Lecture notes: redesigning an antibody Fv against a helical WXG100 family protein

The target was a WXG100 family type VII secretion target from Micrococcales, possibly one domain of the full protein. The binder was an antibody Fv, with heavy-chain residues marked H: and light-chain residues marked L:. Residues are numbered sequentially along each chain.

Target sequence: MSPRRTAPRPRTASRVGRPLAALGASSVLLLGLGACSDGSVTIPEITLSSESLEQLADDARAQAQTIGDDVRSLTSRLDSLSGSLPDDARERVEEAVTAAQSAAEEARAALEDVSGSTGEAREQAEERVAEAEVRLDDASQQLQDATSGLSDVDASLDAALDALRDRVEELRADLDDATS
Starting binder sequence: VH: DVQLQESGPSLVKPSQTLSLTCSVTGDSITSGYWSWIRKFPGNRLEYMGYVNYGGDTYYNPSLKSRISITRDTSKNQYYLDLNSVTTEDTATYYCANDNLFYWGQGTLVTVSA VL: DIVLTQSPATLSVTPGNSVSLSCRASQSRLIMIHWYQQKSHESPRLLIKYNNVLDSGIPSRFSGSGSGTDFTLSINSVETEDFGMYFCQQFSSNPATFGGGTKLEIK

Backbone model:
Amino acid sequence: MSPRRTAPRPRTASRVGRPLAALGASSVLLLGLGACSDGSVTIPEITLSSESLEQLADDARAQAQTIGDDVRSLTSRLDSLSGSLPDDARERVEEAVTAAQSAAEEARAALEDVSGSTGEAREQAEERVAEAEVRLDDASQQLQDATSGLSDVDASLDAALDALRDRVEELRADLDDATS
Amino acid sequence: DVQLQESGPSLVKPSQTLSLTCSVTGDSITSGYWSWIRKFPGNRLEYMGYVNYGGDTYYNPSLKSRISITRDTSKNQYYLDLNSVTTEDTATYYCANDNLFYWGQGTLVTVSA
Amino acid sequence: DIVLTQSPATLSVTPGNSVSLSCRASQSRLIMIHWYQQKSHESPRLLIKYNNVLDSGIPSRFSGSGSGTDFTLSINSVETEDFGMYFCQQFSSNPATFGGGTKLEIK
Repeated sequence: MSPRRTAPRPRTASRVGRPLAALGASSVLLLGLGACSDGSVTIPEITLSSESLEQLADDARAQAQTIGDDVRSLTSRLDSLSGSLPDDARERVEEAVTAAQSAAEEARAALEDVSGSTGEAREQAEERVAEAEVRLDDASQQLQDATSGLSDVDASLDAALDALRDRVEELRADLDDATS
Repeated sequence: DVQLQESGPSLVKPSQTLSLTCSVTGDSITSGYWSWIRKFPGNRLEYMGYVNYGGDTYYNPSLKSRISITRDTSKNQYYLDLNSVTTEDTATYYCANDNLFYWGQGTLVTVSA
Repeated sequence: DIVLTQSPATLSVTPGNSVSLSCRASQSRLIMIHWYQQKSHESPRLLIKYNNVLDSGIPSRFSGSGSGTDFTLSINSVETEDFGMYFCQQFSSNPATFGGGTKLEIK
């Protein structure tokens, strides 16, 4: 039986607001709205076997730990740069790093929920996975924006943010593959 | 699922070394940050330190040179040694993974003569 | 050290009403706040991580908000099982630190 790819999958930048977005507790509602544009079923599908889902969740746990390790290292680096970074650049870096950590955790939690659930709980977990993918994409963009011009200020910080972005993109790609 | 379990003595005499073991199942201690936290009577929580994925350690300066955190990756265990204890070290001791927010059940250690 | 100041120290509430618990950080550097509930003789129970991410299995009446130095845990329509101590924590800067706690009790 051929695998089913959900098409069309909306790829929108409209969810780029704050990571805290006023819709954070209501993120399920946002996913529902995004799916109605052409009359297609709006609920994301994850068609992997239960063994493949468990492996994906285990991989996401490891990736979230690595992202957490990178964020703690970045915190120390930002402390060492006191006064060297313009206030608005510092704010963009802090916001991007916070978004990355939060998005990775959402992805990890959502994948664990999918692997451990059935029925309505599974549908809710799949919606949470779709939300996490959007948040990872947003965090990746924030990290890219935050690195603009940083190599002239601190090459080590610039490299660390690029590495964090690569990890975020890897996790996002894994979620994208799981929802195809 | 990741689980953490503290083990060790429940009673230690002043001036001795308090030694605890955290046994970890469901994940490898070669990934993440693995910490010790204690809760004093009166509900104050104190972060004691960690050993991380690479074997690097961090110790809270409040414990000065009294603390040592070590690990044995072949047993998937990590350890707390707190030297020269006093009655002020009486607390419930927890081990925890900081990245995933998993806590052990805690073990009460009483320091008294 | 980043000092986390929780207020109020004790909060009395009638079940069904909503409350907000405050955690204020002494510095604004890259602070991500985690919230725990702890009942007598139990391990801390994680509620909210990274300011506003609800932990798996935690009721949606709990939510977190804030940034910079001011953070809030909100409980909408408090239930009787919500009594206990509430702690905020950060480990964005070494050493990790905890707030002094807010005791939530029935009015």

Everything said here about structure and binding was computed, not measured. The modelled site was entirely helical and rich in charge. One stretch offered R61, Q65, D69, V71, R72 and T75; a second ran from E94 through V97, T98, Q101, S102 and E105 to D113; R128 and R135 lay further along.

In the starting design, the heavy chain worked mostly on the first stretch. H:D27 formed a salt bridge with R61, H:D98 formed another with R72, and H:Y33 lay against D69 and R72. The light chain covered the second stretch. L:L30 and L:M32 sat among T75, V97, T98 and Q101, L:K49 paired with E105, L:Y50 contacted Q101, S102 and E105, and L:S56 hydrogen-bonded to D113.

1. The first design carried L:R29→G, in CDR-L1. The arginine lay against the target's R90, placing two positive charges close together. Without it, the design was expected to be a stronger binder than the start, and it became the best design so far. The glycine only grazed E94, and L:Y50 lost its hydrogen bond to Q101. Relief of the repulsion at R90 is the likely reason.

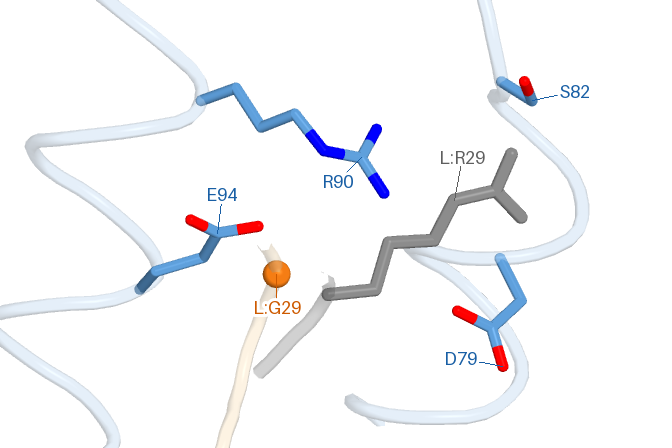
Close-up of L:R29→G, with the old side chain gray, the new residue orange and target residues D79, S82, R90 and E94 blue. The close-ups each come from a single predicted structure, whose polar contacts are dashed; the description keeps to bonds found in a majority of the models.

2. Next came L:G29→N + L:K49→R + L:N52→Y. G29 brushed E94, K49 held a salt bridge with E105 while lying near R108, and N52 hydrogen-bonded to S102. The predicted binding was far weaker, so the substitutions were dropped. R49 kept its predecessor's contacts, and Y52 turned to R135, packing and hydrogen-bonding there. Meanwhile L:L30 lost V97, L:M32 lost Q101 and L:L54 lost R128. The bulkier tyrosine may have disturbed these neighbors, but the three changes cannot be separated.

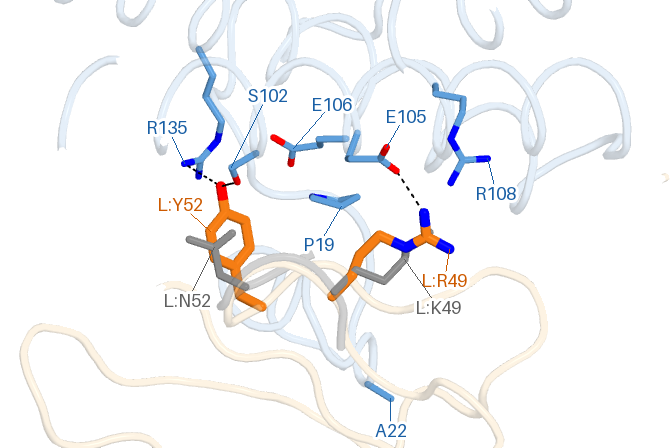
Close-up of L:N52→Y and L:K49→R near target residues S102, E105, R108 and R135.

3. H:Y33→I was tried alone, in CDR-H1. In the best design so far, Y33 made only light contact with D69 and R72. The isoleucine version was expected to be a weaker binder and was not kept. I33 had no lasting contact with the target. A plausible reason is that isoleucine lacks the aromatic ring and hydroxyl that suit a charged, polar patch.

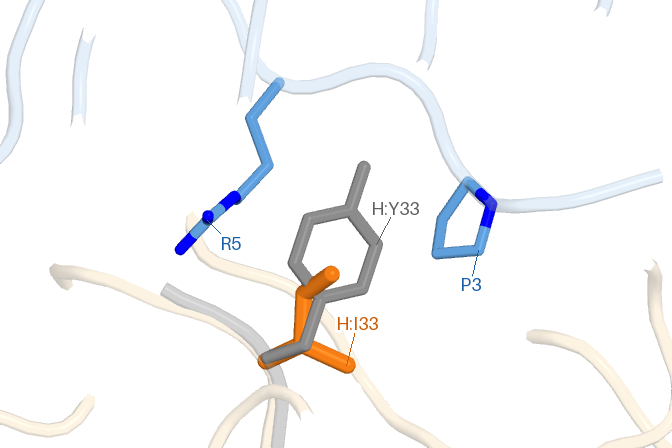
Close-up of H:Y33→I, with the old binder laid onto the new pose and target residues P3 and R5 drawn.

4. This design combined L:Y50→E + L:S56→E, both in CDR-L2, with L:S92→R in CDR-L3. Y50 lay against Q101, S102 and E105, S56 hydrogen-bonded to D113, and S92 grazed T75. It was predicted to bind far more weakly, and the earlier design stood. The model did not settle on a trustworthy arrangement, so no new contacts can be read. Two added negative charges facing E105 and D113 would plausibly be repelled, though the share of each substitution is unknown.

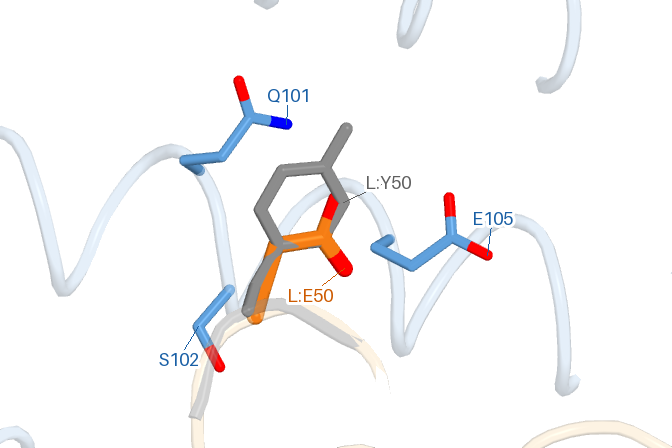
Close-up of L:Y50→E, with the variant laid onto the earlier design's pose beside target residues Q101, S102 and E105.

5. L:A96→S changed one small CDR-L3 residue that had no steady contact with the target. The modelled result was a weaker binder, and A96 stayed. S96 did not reach the target either, while H:S31 gained hydrogen bonds to Q65 and H:Y53 packed against D69. These contacts do not explain the loss.

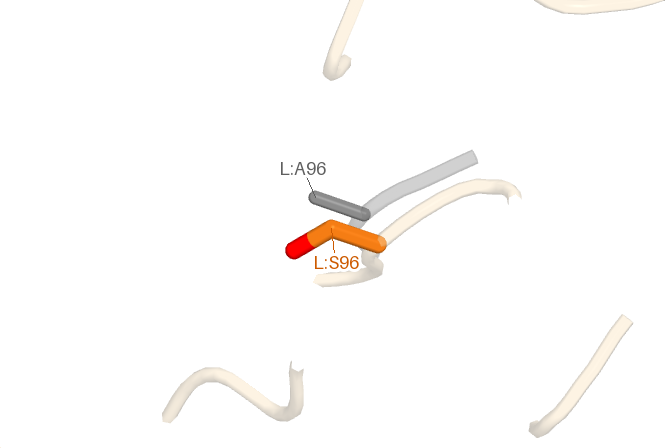
Close-up of L:A96→S, with no target residue close enough to be drawn.

6. L:N51→A + L:L54→G + L:S93→T followed. N51 touched T98 lightly, L54 hydrogen-bonded to R128 through its backbone, and S93 had no steady contact. The combination was expected to be a far weaker binder and was set aside. A51 lost touch with the target, G54 only skimmed A109 and R128, and T93 grazed D79. L:L30 also lost V97, and L:M32 lost T98 and Q101. New heavy-chain contacts with Q65, D69 and R72 apparently did not compensate for this thinner light-chain contact.

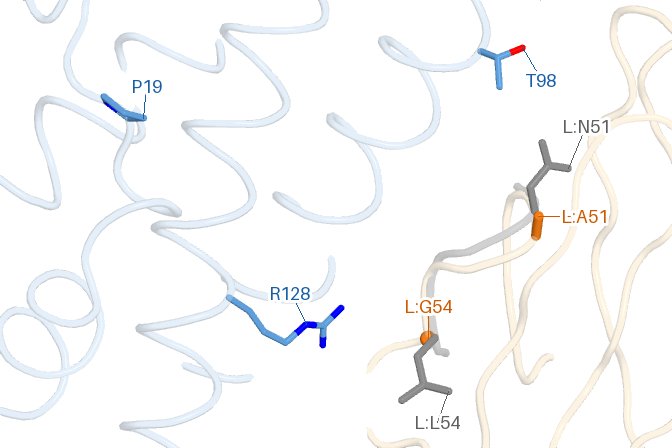
Close-up of L:L54→G and L:N51→A near target residues P19, T98 and R128.

7. L:M32→F + L:L54→R altered CDR-L1 and CDR-L2 together. M32 packed against T98 and Q101, and L54 still made its backbone hydrogen bond to R128. This pair was predicted to bind more strongly and became the best design so far. F32 kept both old contacts and added V71, while R54 kept the backbone bond despite bringing its positive charge near R128. The larger, aromatic F32 may have filled the surface better, but the pair was never split.

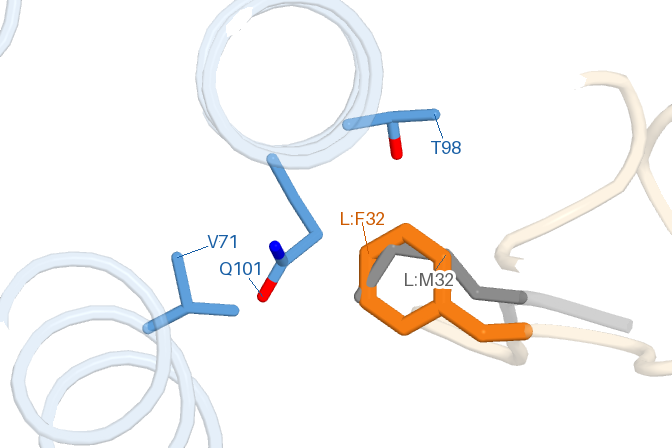
Close-up of L:M32→F beside target residues V71, T98 and Q101.

8. H:N99→D + L:F91→T + L:S93→A came next. None of the three original residues had a steady contact with the target in the best design so far. Again the computed binding was stronger, and all three substitutions were carried forward. D99 formed a salt bridge with R72, although it also lay near the like-charged D69. T91 and A93 stayed clear of the target. Elsewhere L:N52 gained a hydrogen bond to R135 and L:S56 packed against E112, while L:L30 lost T75. The new salt bridge is a reasonable explanation, not an isolated one.

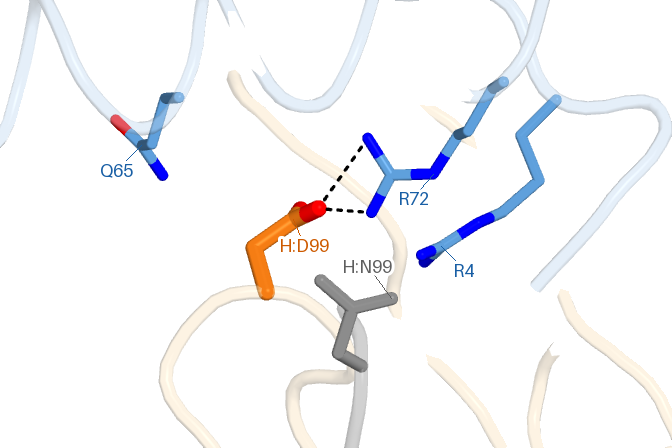
Close-up of H:N99→D, with the old binder laid onto the new pose and target residues R4, Q65 and R72 drawn.

9. H:Y33→Q + L:S56→I + L:T91→K were tested together. Y33 packed against R72, S56 packed against A109 and E112 and hydrogen-bonded to D113, and T91 touched nothing steadily. The outcome was a far weaker predicted binder, so the previous design remained. Q33 and K91 made no steady contact, and I56 kept only E112. The H:D99 salt bridge with R72 disappeared too. Isoleucine cannot replace serine's hydrogen bond, which may be part of the reason.

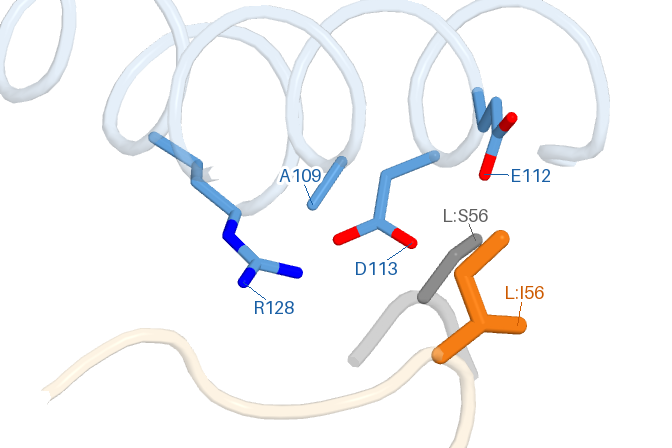
Close-up of L:S56→I near target residues A109, E112, D113 and R128.

10. H:L100→Q + L:V53→W touched both chains. L100 packed against R61, and V53 against S102, E105 and E106. Binding was modelled as far weaker, and neither substitution was retained. No reliable arrangement emerged, so the new contacts are unknown. Tryptophan may simply have been too large for V53's place, but glutamine's effect cannot be ruled out.

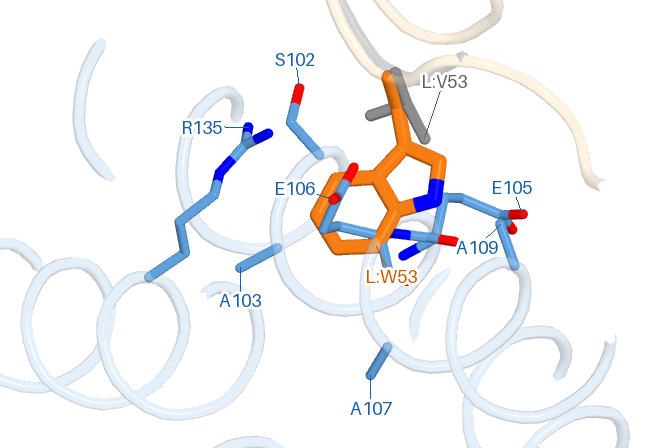
Close-up of L:V53→W, with the variant laid onto the earlier design's pose near target residues S102, E105, E106 and R135.

11. L:F32→L + L:S56→L placed leucine at two light-chain positions. F32 packed against V71, T98 and Q101; S56 held A109, E112 and D113. This design, too, was expected to be a much weaker binder and went no further. L32 lost V71, and L56 merely brushed D113. L:L30 gained T75, L78 and T98, but H:Y33 and H:D99 let go of R72, and H:L100 of R61. Loss of serine's polar contact is one likely contributor.

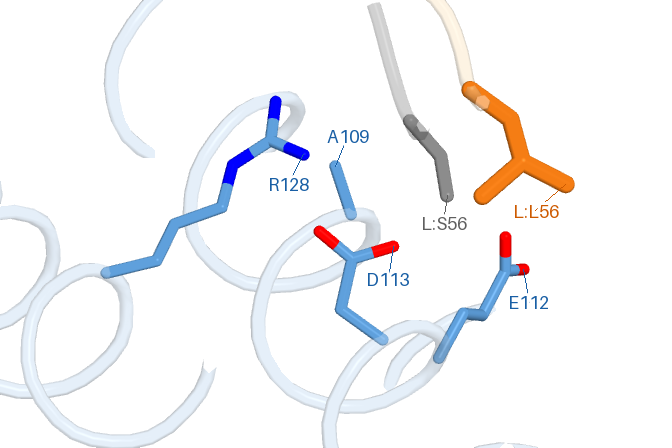
Close-up of L:S56→L near target residues A109, E112, D113 and R128.

12. H:Y53→P, in CDR-H2, replaced a residue with no steady target contact in the best design so far. Predicted binding was essentially unchanged, and the substitution was not adopted. P53 made no steady contact either, which fits the flat result.

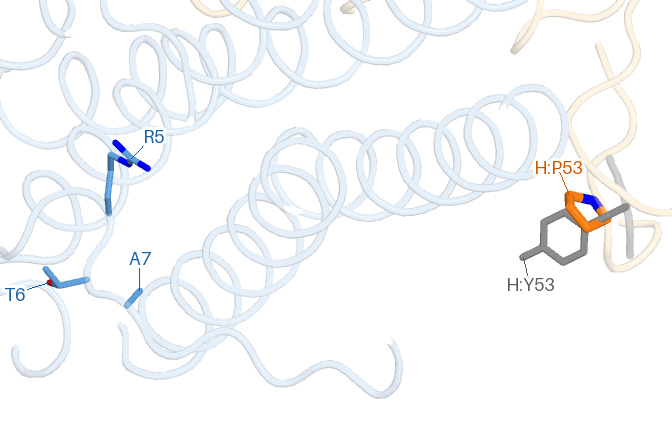
Close-up of H:Y53→P near target residues R5, T6 and A7.

13. L:S56→T + L:A96→W paired a modest change with a very large one. S56 had its contacts with A109, E112 and D113, while A96 had none. The prediction was a far weaker binder, leaving the best design in place. T56 hydrogen-bonded to E112 instead of D113, and W96 still missed the target. Contacts with R61 and R72 were lost on the heavy chain. Tryptophan's bulk may have forced a shift, but threonine's part remains open.

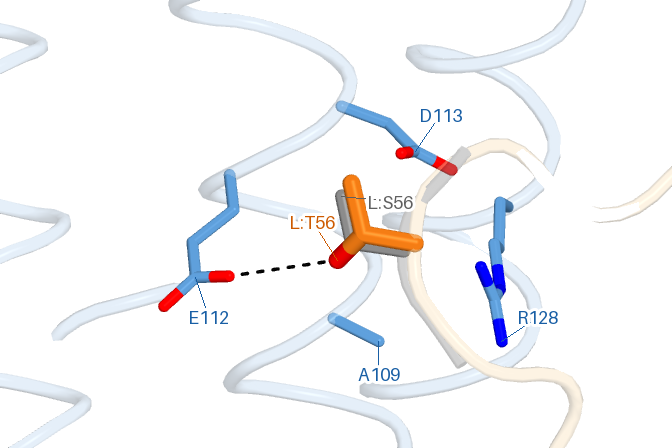
Close-up of L:S56→T near target residues A109, E112, D113 and R128.

14. H:Y33→K was a single substitution at the tyrosine packed against R72. It was expected to be a weaker binder and was rejected. K33 put a positive charge near R72, the H:D99 salt bridge with R72 was lost, and L:S56 no longer packed against E112. Repulsion between like charges is the probable reason.

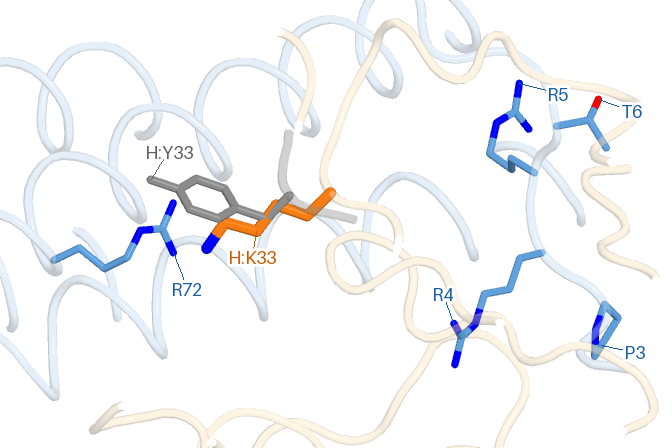
Close-up of H:Y33→K near target residues R4, R5 and R72.

15. H:Y53→W + L:N94→G changed two residues without steady target contacts. The design was predicted to bind about as well as the best design so far, which was kept. W53 packed against A7 and G94 touched nothing steadily, while L:L30 gained T75 and L:A93 gained D79. Why these added contacts brought no predicted benefit is unclear.

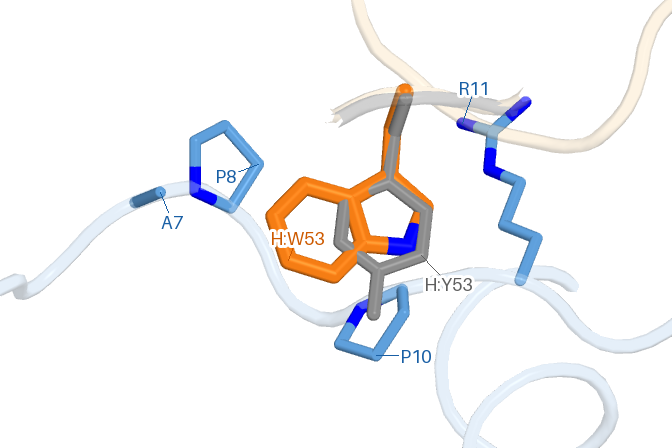
Close-up of H:Y53→W, with the old binder laid onto the new pose and target residues A7, P8, P10 and R11 drawn.

16. H:D56→L removed a negative charge from CDR-H2, at a residue with no steady contact. No real difference in binding was predicted, and D56 was retained. L56 made no steady contact either, consistent with a position that matters little here.

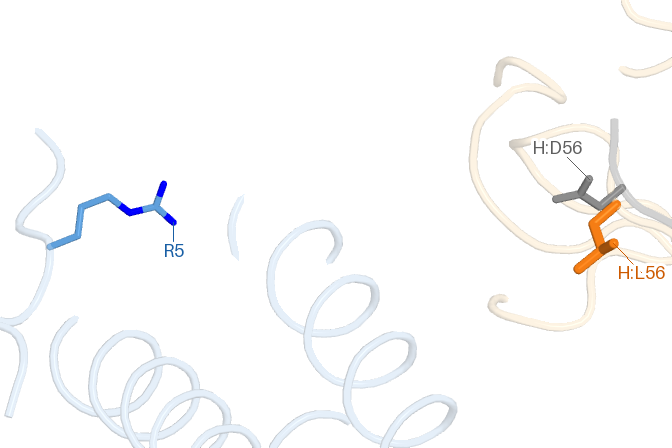
Close-up of H:D56→L near target residue R5.

The best design overall was the one from paragraph 8, carrying H:N99→D, L:R29→G, L:M32→F, L:L54→R, L:F91→T and L:S93→A. It was predicted to bind far more strongly than the start.

Final binder sequence: VH: DVQLQESGPSLVKPSQTLSLTCSVTGDSITSGYWSWIRKFPGNRLEYMGYVNYGGDTYYNPSLKSRISITRDTSKNQYYLDLNSVTTEDTATYYCANDDLFYWGQGTLVTVSA VL: DIVLTQSPATLSVTPGNSVSLSCRASQSGLIFIHWYQQKSHESPRLLIKYNNVRDSGIPSRFSGSGSGTDFTLSINSVETEDFGMYFCQQTSANPATFGGGTKLEIK

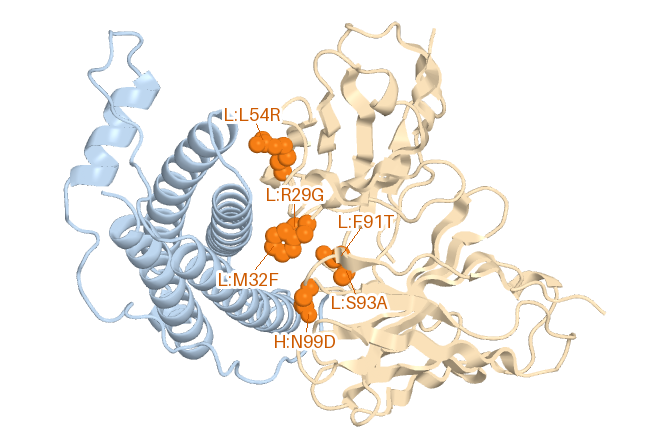
The whole final complex, with the target pale blue, the binder pale orange and the side chains that differ from the start shown as orange spheres.

What this target wants from a binder is, on these predictions, charge matched to charge around a snug light-chain surface. On the heavy chain, the predictions favor acids facing arginines: H:D27 at R61 and H:D99 at R72, although D99 arrived with two other changes. They favor tyrosine at H:33, where isoleucine and lysine each did worse alone and glutamine did worse in company.

On the light chain, they favor a large aromatic at L:32 against V71, T98 and Q101, and a positive L:K49 facing E105. Serine suits L:56, near E112 and D113; glutamate, isoleucine, leucine and threonine all accompanied large predicted losses, but never alone. L:Y50 and L:V53 are also best left as they are, with the same doubt.

What to avoid is positive charge near R90 or R72, and added negative charge near E105 and D113. L:R54 shows that closeness to a like charge is not always ruinous, at least in combination. L:A96 deserves caution even without touching the target, whereas H:53 and H:56 appear tolerant and offer little to gain.